# Design review: a minibinder against a Clostridium DUF3885 domain-containing protein

The most distinctive residue of this site is a phenylalanine in a target loop, offering a broad aromatic face and a backbone that can hydrogen-bond. The target is a DUF3885 domain-containing protein from Clostridium, possibly shown here as only one of its domains. The binder is a 75-residue minibinder.

Target sequence: MKIRALSKNEFKNSEFIYFSNILDGFDKYEYIQLSPTTSIYEEVEKSYIRFLEKLFNINNNKLVIDFYKNRLDDNSIKYIEDRLKYEEKKMLNKLISSGKEEDIFFEITDISYIPLLIKLNLKELFFVTFYFDKANFTLWGNYNYNFPLFSSKKENLEEIKKIAKQCSLL

Starting binder sequence: MKSFEEMRKEVEEVLDEKVLEEIKELLDAHEEFAGKEEWEEVAKQALEGLAERLKAGEDLSIVIFNGEKAFGLLD

This is the structural model for those sequences.
């Protein structure tokens, strides 16, 4: 199954770096602020897609997102879909229809979803957080292309900075 | 450089009263974050272009959700 809903207990029992308040994240974890070297949207989009694909591979070809689909009403869904390409709209509809209405956390094993998820964040259409348990990173979607990246291990950040620079995100 | 309070006033001047009532709690929460030194720039990012996006037809529910999500104000 390409998209699998996780219960809150299943998510909590896994080794994800999780915090509800971003200040707690900055206080408790090692972090860097990703910052694209350009303001040209298409270049920023390619940079983040490339970066996320590398993390996906490091994380055994999977990631988990929090997708608060219960915060979407019909008008919000239409607003988002009107700003997506046909294939992206189809993938969004599959994500919305996955699991139960109250489900928030989704494991994704199909790398082709990364472009959609990056666009949702970069276009500020609907923020999602990316969780990578094996790679030990959490990437927090945020405004103006500046996504904070957290890890519990300083050495992980030193290695990931090299990858981020290669992707023009540092 | 504009403060968060100056940016907030600019946004409030161009939005109608109904919209302002719906986003007041969000803006108050962001202002509290802005009062903490290194968080002011993050809070300003949430305001950057907000009025223009709302005028261009950005969905209010999305604006509120993104603002809450970005700072971890969701339960």
């Amino acid at each position: 199954m390409k998209i699998r809903a996780l219960s809150k207990n299943e998510f909590k029992n896994s080794e994800f770096i999780y915090f509800s308040n971003i200040l707690d994240g900055f206080d408790k974890y090692e972090y860097i602020q990703l910052s694209p070297t350009t303001s040209i949207y298409e270049e920023v989009e390619k940079s983040y897609i490339r970066f996320l694909e590398k993390l996906f591979n490091i994380n055994n070809n999977k990631l988990v997102i929090d997708f608060y689909k219960n915060r979407l009403d019909d008008n919000s869904i239409k607003y988002i879909e009107d700003r997506l390409k046909y294939e992206e709209k189809k993938m969004l509809n599959k994500l919305i229809s996955s699991g139960k209405e109250e489900d928030i956390f989704f494991e994704i094993t199909d790398i082709s979803y990364i472009p959609l998820l990056i666009k949702l964040n970069l276009k500020e259409l609907f923020f999602v957080t990316f969780y990578f348990d094996k790679a030990n990173f959490t990437l927090w979607g945020n405004y103006n292309y500046n996504f904070p990246l957290f890890s519990s291990k300083k050495e992980n950040l030193e290695e990931i900075k090299k990858i981020a620079k290669q992707c023009s995100l540092l | 450089m504009k403060s968060f309070e100056e940016m907030r006033k600019e946004v409030e001047e161009v939005l109608d009263e109904k919209v302002l009532e719906e986003i007041k709690e969000l803006l108050d929460a962001h202002e509290e974050f802005a009062g903490k030194e290194e968080w002011e720039e993050v809070a300003k990012q949430a305001l950057e272009g907000l009025a223009e996006r709302l005028k261009a037809g950005e969905d209010l529910s999305i604006v509120i959700f993104n603002g809450e999500k970005a700072f971890g104000l969701l339960d």

That phenylalanine is target F127. In the starting model, binder N66, K69 and A70 all lay against it, and the N66 side chain also hydrogen-bonded to its backbone. Around it sat a charged patch (target D66, R71, D73 and E124), a nonpolar helix face (L23 and F26) and an aromatic edge at Y143.

Structures and outcomes alike are computed, not measured: each edit was judged by how a structure prediction model scored the interface with and without it. Whether any of these designs binds is unknown. Each round changed the best design so far, called the template.

## Binder helix 4 against the F126–F127 loop

The first round combined E58Y, I64N and N66Y. The trio ranked far worse, so the template stayed as it was. Residue 58, in a loop, kept its contact with target Y79, and residue 64 had little contact before and none after. On helix 4, N66 had hydrogen-bonded through its side chain to the backbone of target E124 and F127; Y66 spread over E124, F127, N142 and Y143 and bonded to the N142 backbone instead. Losing the asparagine's polar pairing may have hurt, but three edits moved together and none can be singled out.

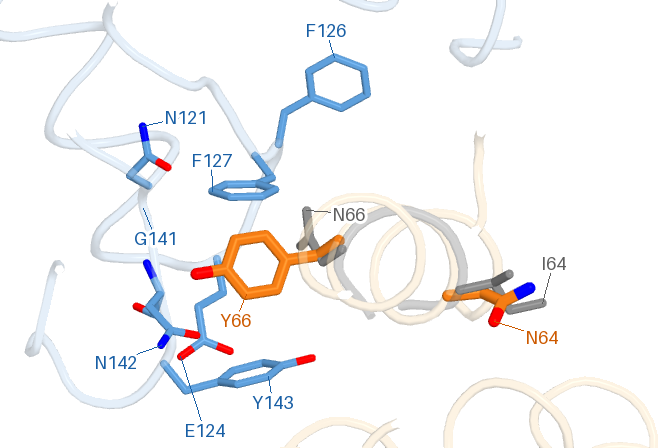
Close-up of binder edits N66Y and I64N, old side chains gray and new ones orange, with target residues including E124, F127, N142 and Y143 in blue. These views use one predicted model apiece and draw its polar contacts as dashes; the description keeps to bonds found in a majority of the models.

The second round combined W39A, I62Q and F65Y. It ranked better and became the new template. In the loop before helix 3, W39 had covered target L23 and F26, and A39 left only a trace of that contact. On helix 4, Q62 gave up the isoleucine's contacts with Y79 and I80 but hydrogen-bonded to S76, while Y65 kept F65's place against Y68, R71 and F126 and added a hydrogen bond to the F127 backbone. The new polar groups plausibly helped, since both found partners, though the gain belongs to the trio.

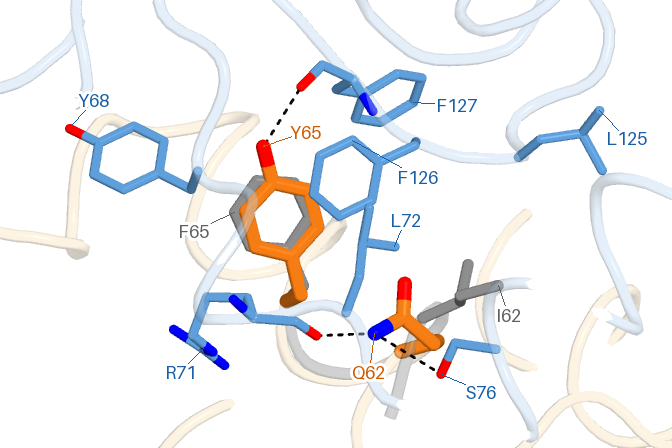
Close-up of binder edits I62Q and F65Y, with target residues including Y68, R71, S76, F126 and F127.

## The L23–F26 helix face and the Y143 edge

Next came A39Y, which put an aromatic ring back at position 39. It ranked worse and was dropped. The tyrosine did rest against target L23 and F26, which A39 had scarcely reached, and binder E58 gained a hydrogen bond to Y79. More contact thus came with a lower ranking, and the contacts do not explain why.

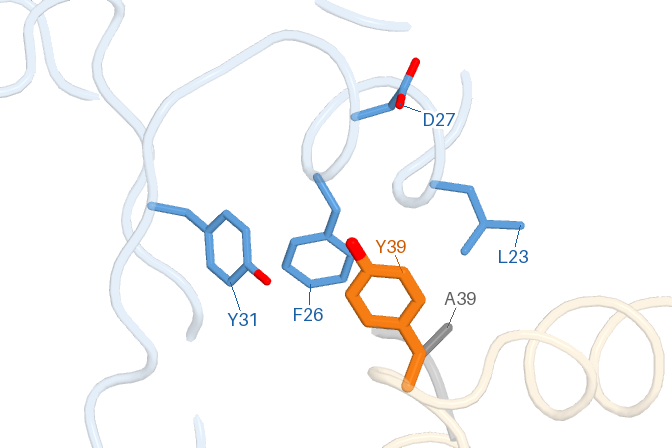
Close-up of binder edit A39Y, with target residues L23, F26, D27 and Y31.

A46L followed, on helix 3. By the score it was inferior, and A46 was retained. Alanine and leucine both touched target Y143, so the larger side chain won no new partner. Elsewhere, contacts from E38 to F26 and from Q45 to N144 disappeared, as did a backbone hydrogen bond from A70 to N142. One inference is that leucine was too bulky for this spot.

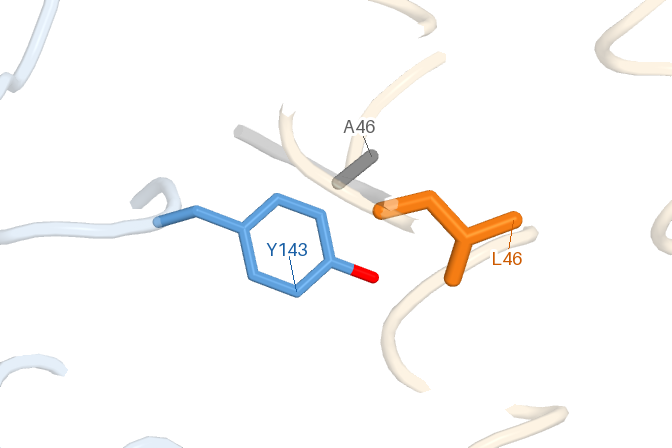
Close-up of binder edit A46L, with target residue Y143.

E38L, in the loop near the same helix face, swapped a charged side chain for a nonpolar one. The edit ranked worse, leaving the template unchanged. Both side chains lay against target F26, and small gains appeared at a distance, with binder D59 reaching N75 and S76 and S61 bonding to D73. Nothing in these contacts accounts for the drop.

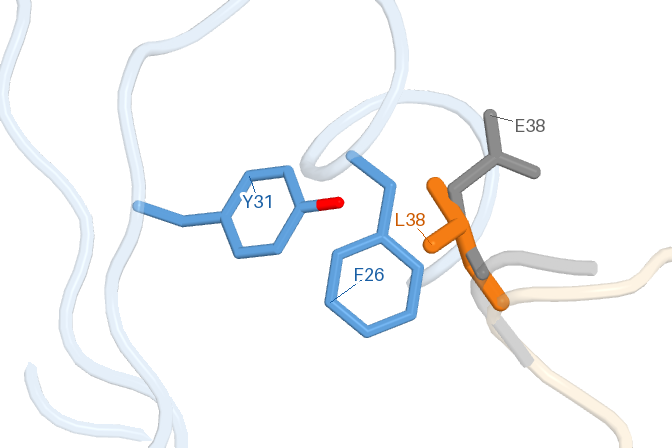
Close-up of binder edit E38L, with target residues F26 and Y31.

## The F127 backbone, the D73 corner and a position outside the contacts

N66Q lengthened the helix 4 side chain while keeping its amide. It ranked about the same, and the template kept N66. Glutamine made the same hydrogen bonds to the backbone of target E124 and F127, stayed against F127 and added contact with F126. The shared amide probably explains why so little changed.

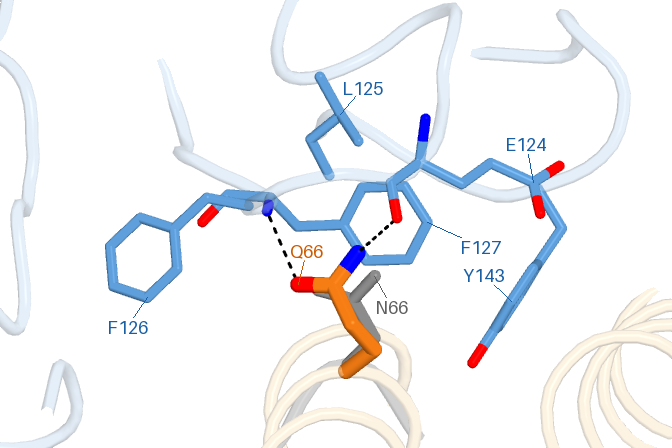
Close-up of binder edit N66Q, with target residues E124, L125, F126, F127 and Y143.

D59N removed a negative charge from a loop residue close to target D73. The result was inferior by the score, so D59 remained. This is surprising, because the edit relieved a like-charge approach and let N59 hydrogen-bond to S76. Contacts were lost far away, including Q45 with N144 and F71 with I22, but whether they caused the drop is unclear.

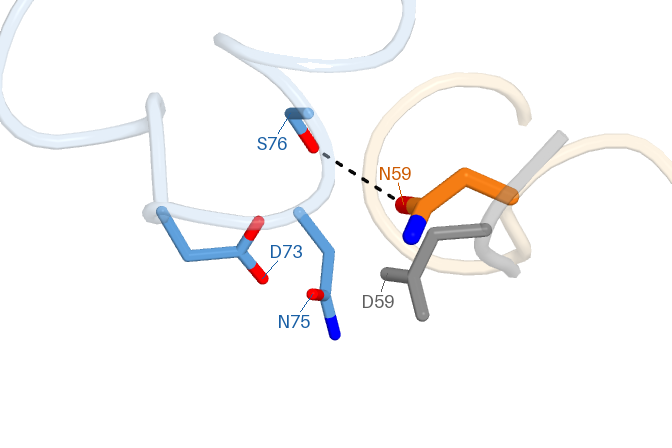
Close-up of binder edit D59N, with target residues D73, N75 and S76.

V19S changed a helix 2 residue that did not contact the target. The two versions were level in the ranking, and the template was not replaced. Serine made no contact either, which fits the flat result. A few interactions shifted elsewhere, among them a new hydrogen bond from the Q62 side chain to the E124 backbone, without a visible effect on rank.

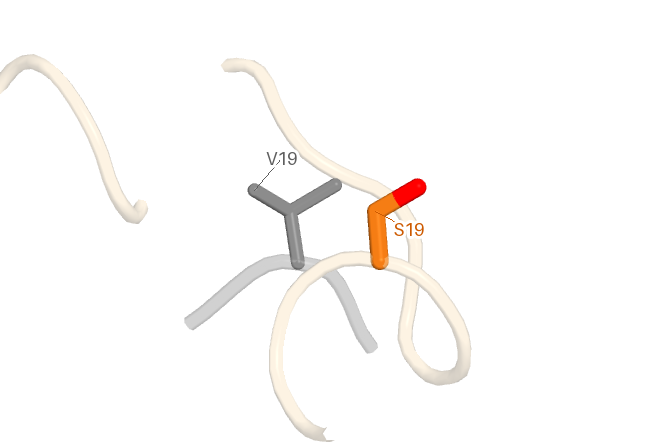
Close-up of binder edit V19S, where no target residue is close enough to be drawn.

## Helices 3 and 4 between E124, Y143 and F127

This round combined G49Q, Y65I and A70M. It ranked far worse and was set aside. Q49 gained a hydrogen bond to target E124 and contact with Y143, where glycine had made none. M70 reached I22, W140 and N142 as well as F127, but no longer touched Y143. I65 kept R71 and F126, yet lost Y68 and the hydrogen bond to the F127 backbone. Isoleucine's side chain cannot hydrogen-bond, which may be part of the cost; the round cannot divide the blame.

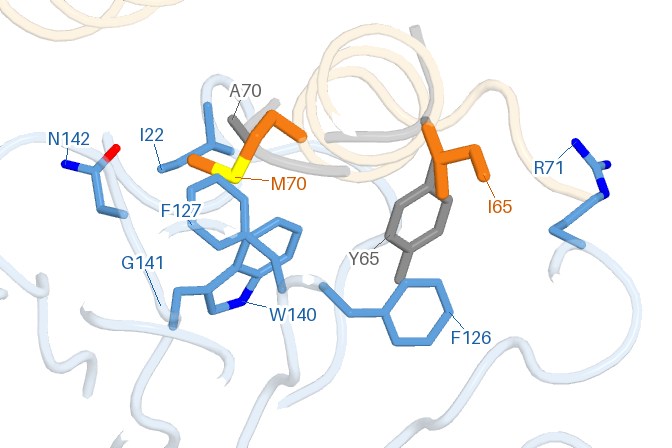
Close-up of binder edits A70M and Y65I, with target residues including I22, R71, F126, F127 and W140.

A46K placed a long, charged side chain beside target Y143. The lysine version was far inferior by the score, and alanine was kept. K46 still touched Y143 and gained a hydrogen bond to N142, but Q45 lost N144, A70 lost its backbone bond to N142 and F71 lost I22. Lysine's length and charge probably suited this spot poorly.

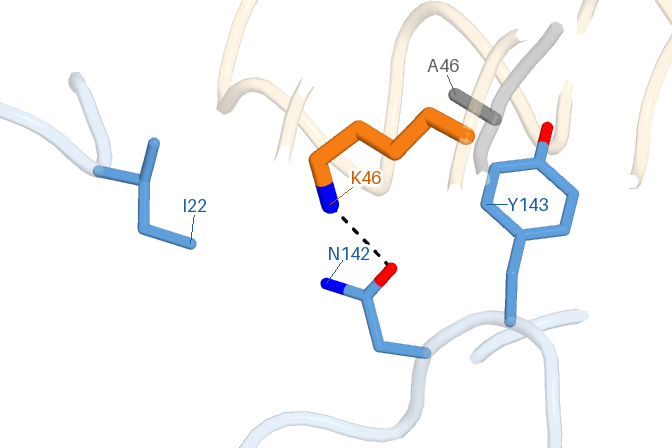
Close-up of binder edit A46K, with target residues I22, N142 and Y143.

Q45L, A46L and E48S were then made together on helix 3. The combination ranked worse, and the template stood. Q45 had rested on target N144; L45 turned to Y143 instead, L46 had little contact with that ring, and S48 gave up E48's slight approach to N144. Swapping polar side chains for nonpolar ones near an asparagine may have been unhelpful. A46L had already ranked worse alone, but the shares of the other two edits are unknown.

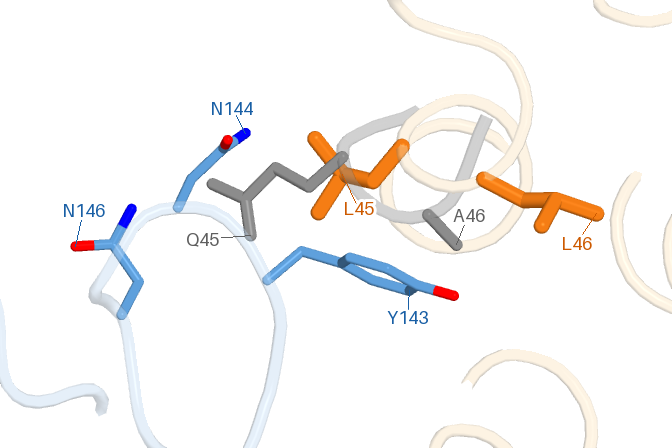
Close-up of binder edits Q45L and A46L, with target residues Y143, N144 and N146.

N66Y then returned to position 66 as a single edit. Alone, it ranked far worse, and N66 stayed. Tyrosine still lay against target F127 but lost both side-chain hydrogen bonds to the E124 and F127 backbone, and the neighboring G67 lost its backbone bond to Y143. The likely reason is that a bulky ring replaced a compact amide that had been well paired.

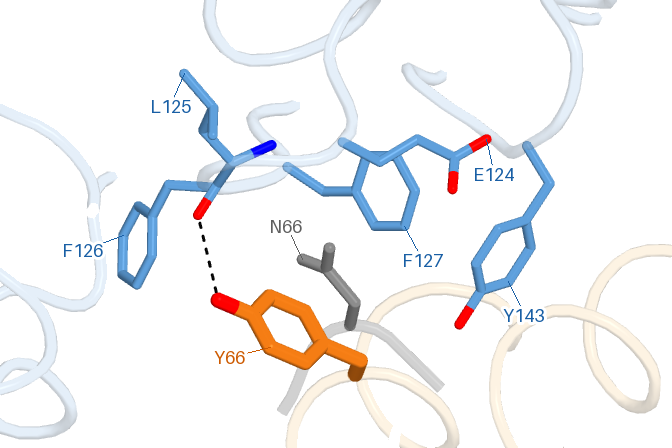
Close-up of binder edit N66Y, with target residues E124, L125, F126, F127 and Y143.

## E124, F26, D66 and Y143 revisited

R53Q replaced a positive side chain on helix 3 with a neutral, polar one. It ranked better and was carried forward. In the template, R53 had only a marginal contact with target E124, while Q53 hydrogen-bonded to that residue's backbone. Q45 also gained a hydrogen bond to N146. An amide that pairs with the backbone seems to have served better than a charge making little contact.

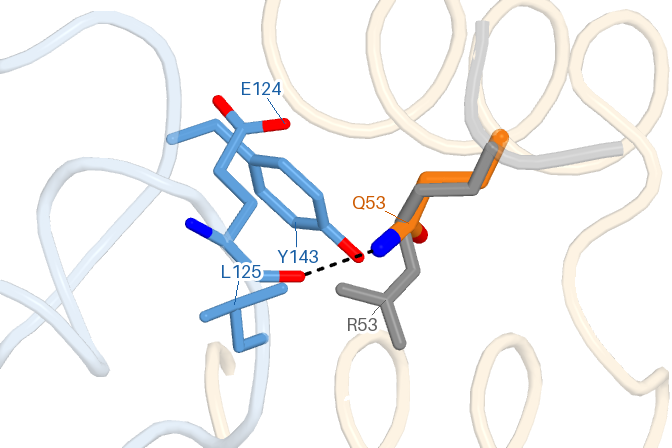
Close-up of binder edit R53Q, with target residues E124, L125 and Y143.

V42M, also on helix 3, exchanged one nonpolar side chain for a longer one. The edit was superior by the score and entered the template. V42 had made only slight contact with target Q33 and N142; M42 lay against F26 instead. The extra length probably let a nonpolar side chain meet a nonpolar partner.

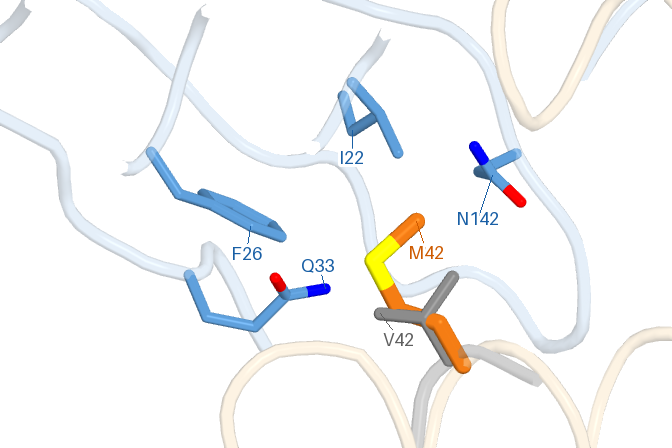
Close-up of binder edit V42M, with target residues I22, F26, Q33 and N142.

K69H tested the helix 4 residue beside target D66. Neither version ranked clearly ahead, so K69 was kept. Lysine had formed a salt bridge with D66 and a hydrogen bond to T129; histidine replaced the salt bridge with a hydrogen bond, still touched Y68, F127, V128 and T129, and gained a backbone bond to W140. These changes may roughly have offset one another.

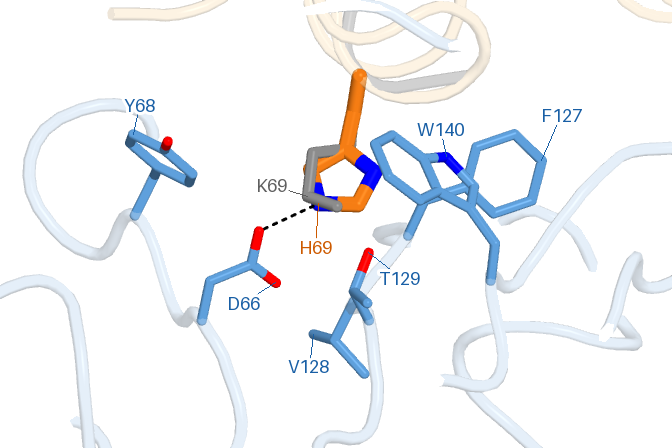
Close-up of binder edit K69H, with target residues D66, Y68, F127, V128, T129 and W140.

A46G trimmed the side chain facing target Y143. It ranked worse, and the template held. Glycine kept only a trace of the contact with Y143, and Q45 lost N144. With no side chain to offer, glycine probably left this spot underfilled.

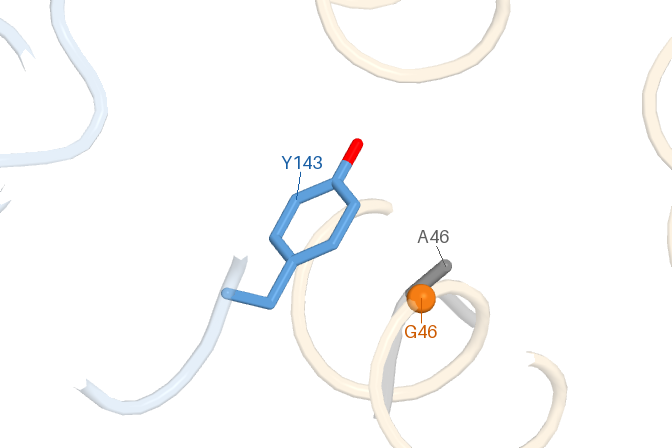
Close-up of binder edit A46G, with target residue Y143.

## The resulting interface

The best design carried W39A, V42M, R53Q, I62Q and F65Y, and by prediction it ranked far better than the start.

Best binder sequence: MKSFEEMRKEVEEVLDEKVLEEIKELLDAHEEFAGKEEAEEMAKQALEGLAEQLKAGEDLSQVIYNGEKAFGLLD

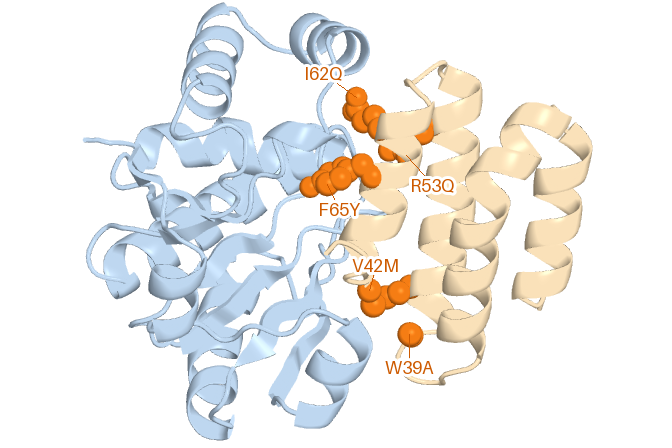
The whole complex, target pale blue and binder pale orange, with the side chains that differ from the start, at positions 39, 42, 53, 62 and 65, as orange spheres.

## What this target wants from a binder

The predictions favor a compact amide at binder position 66, where its side chain can pair with the backbone of target E124 and F127. Asparagine and glutamine ranked alike, while tyrosine alone was far worse. Tyrosine at 65 and glutamine at 62 look suitable because they join contact with hydrogen bonding, but both were tested only in combinations.

On helix 3, they favor alanine at 46, beside target Y143: glycine, leucine and lysine each ranked worse. Glutamine at 53 was preferred to arginine, and methionine at 42, reaching F26, to valine. At 69, facing D66, lysine and histidine were equally acceptable.

More contact was not always better. At 39, alanine outranked tyrosine despite touching less of L23 and F26. Keeping glutamate at 38 and aspartate at 59 was also favored over the leucine and asparagine tried there, for reasons the contacts leave open. The main things to avoid are a bulky ring at 66 and any departure from alanine at 46 without a fresh prediction.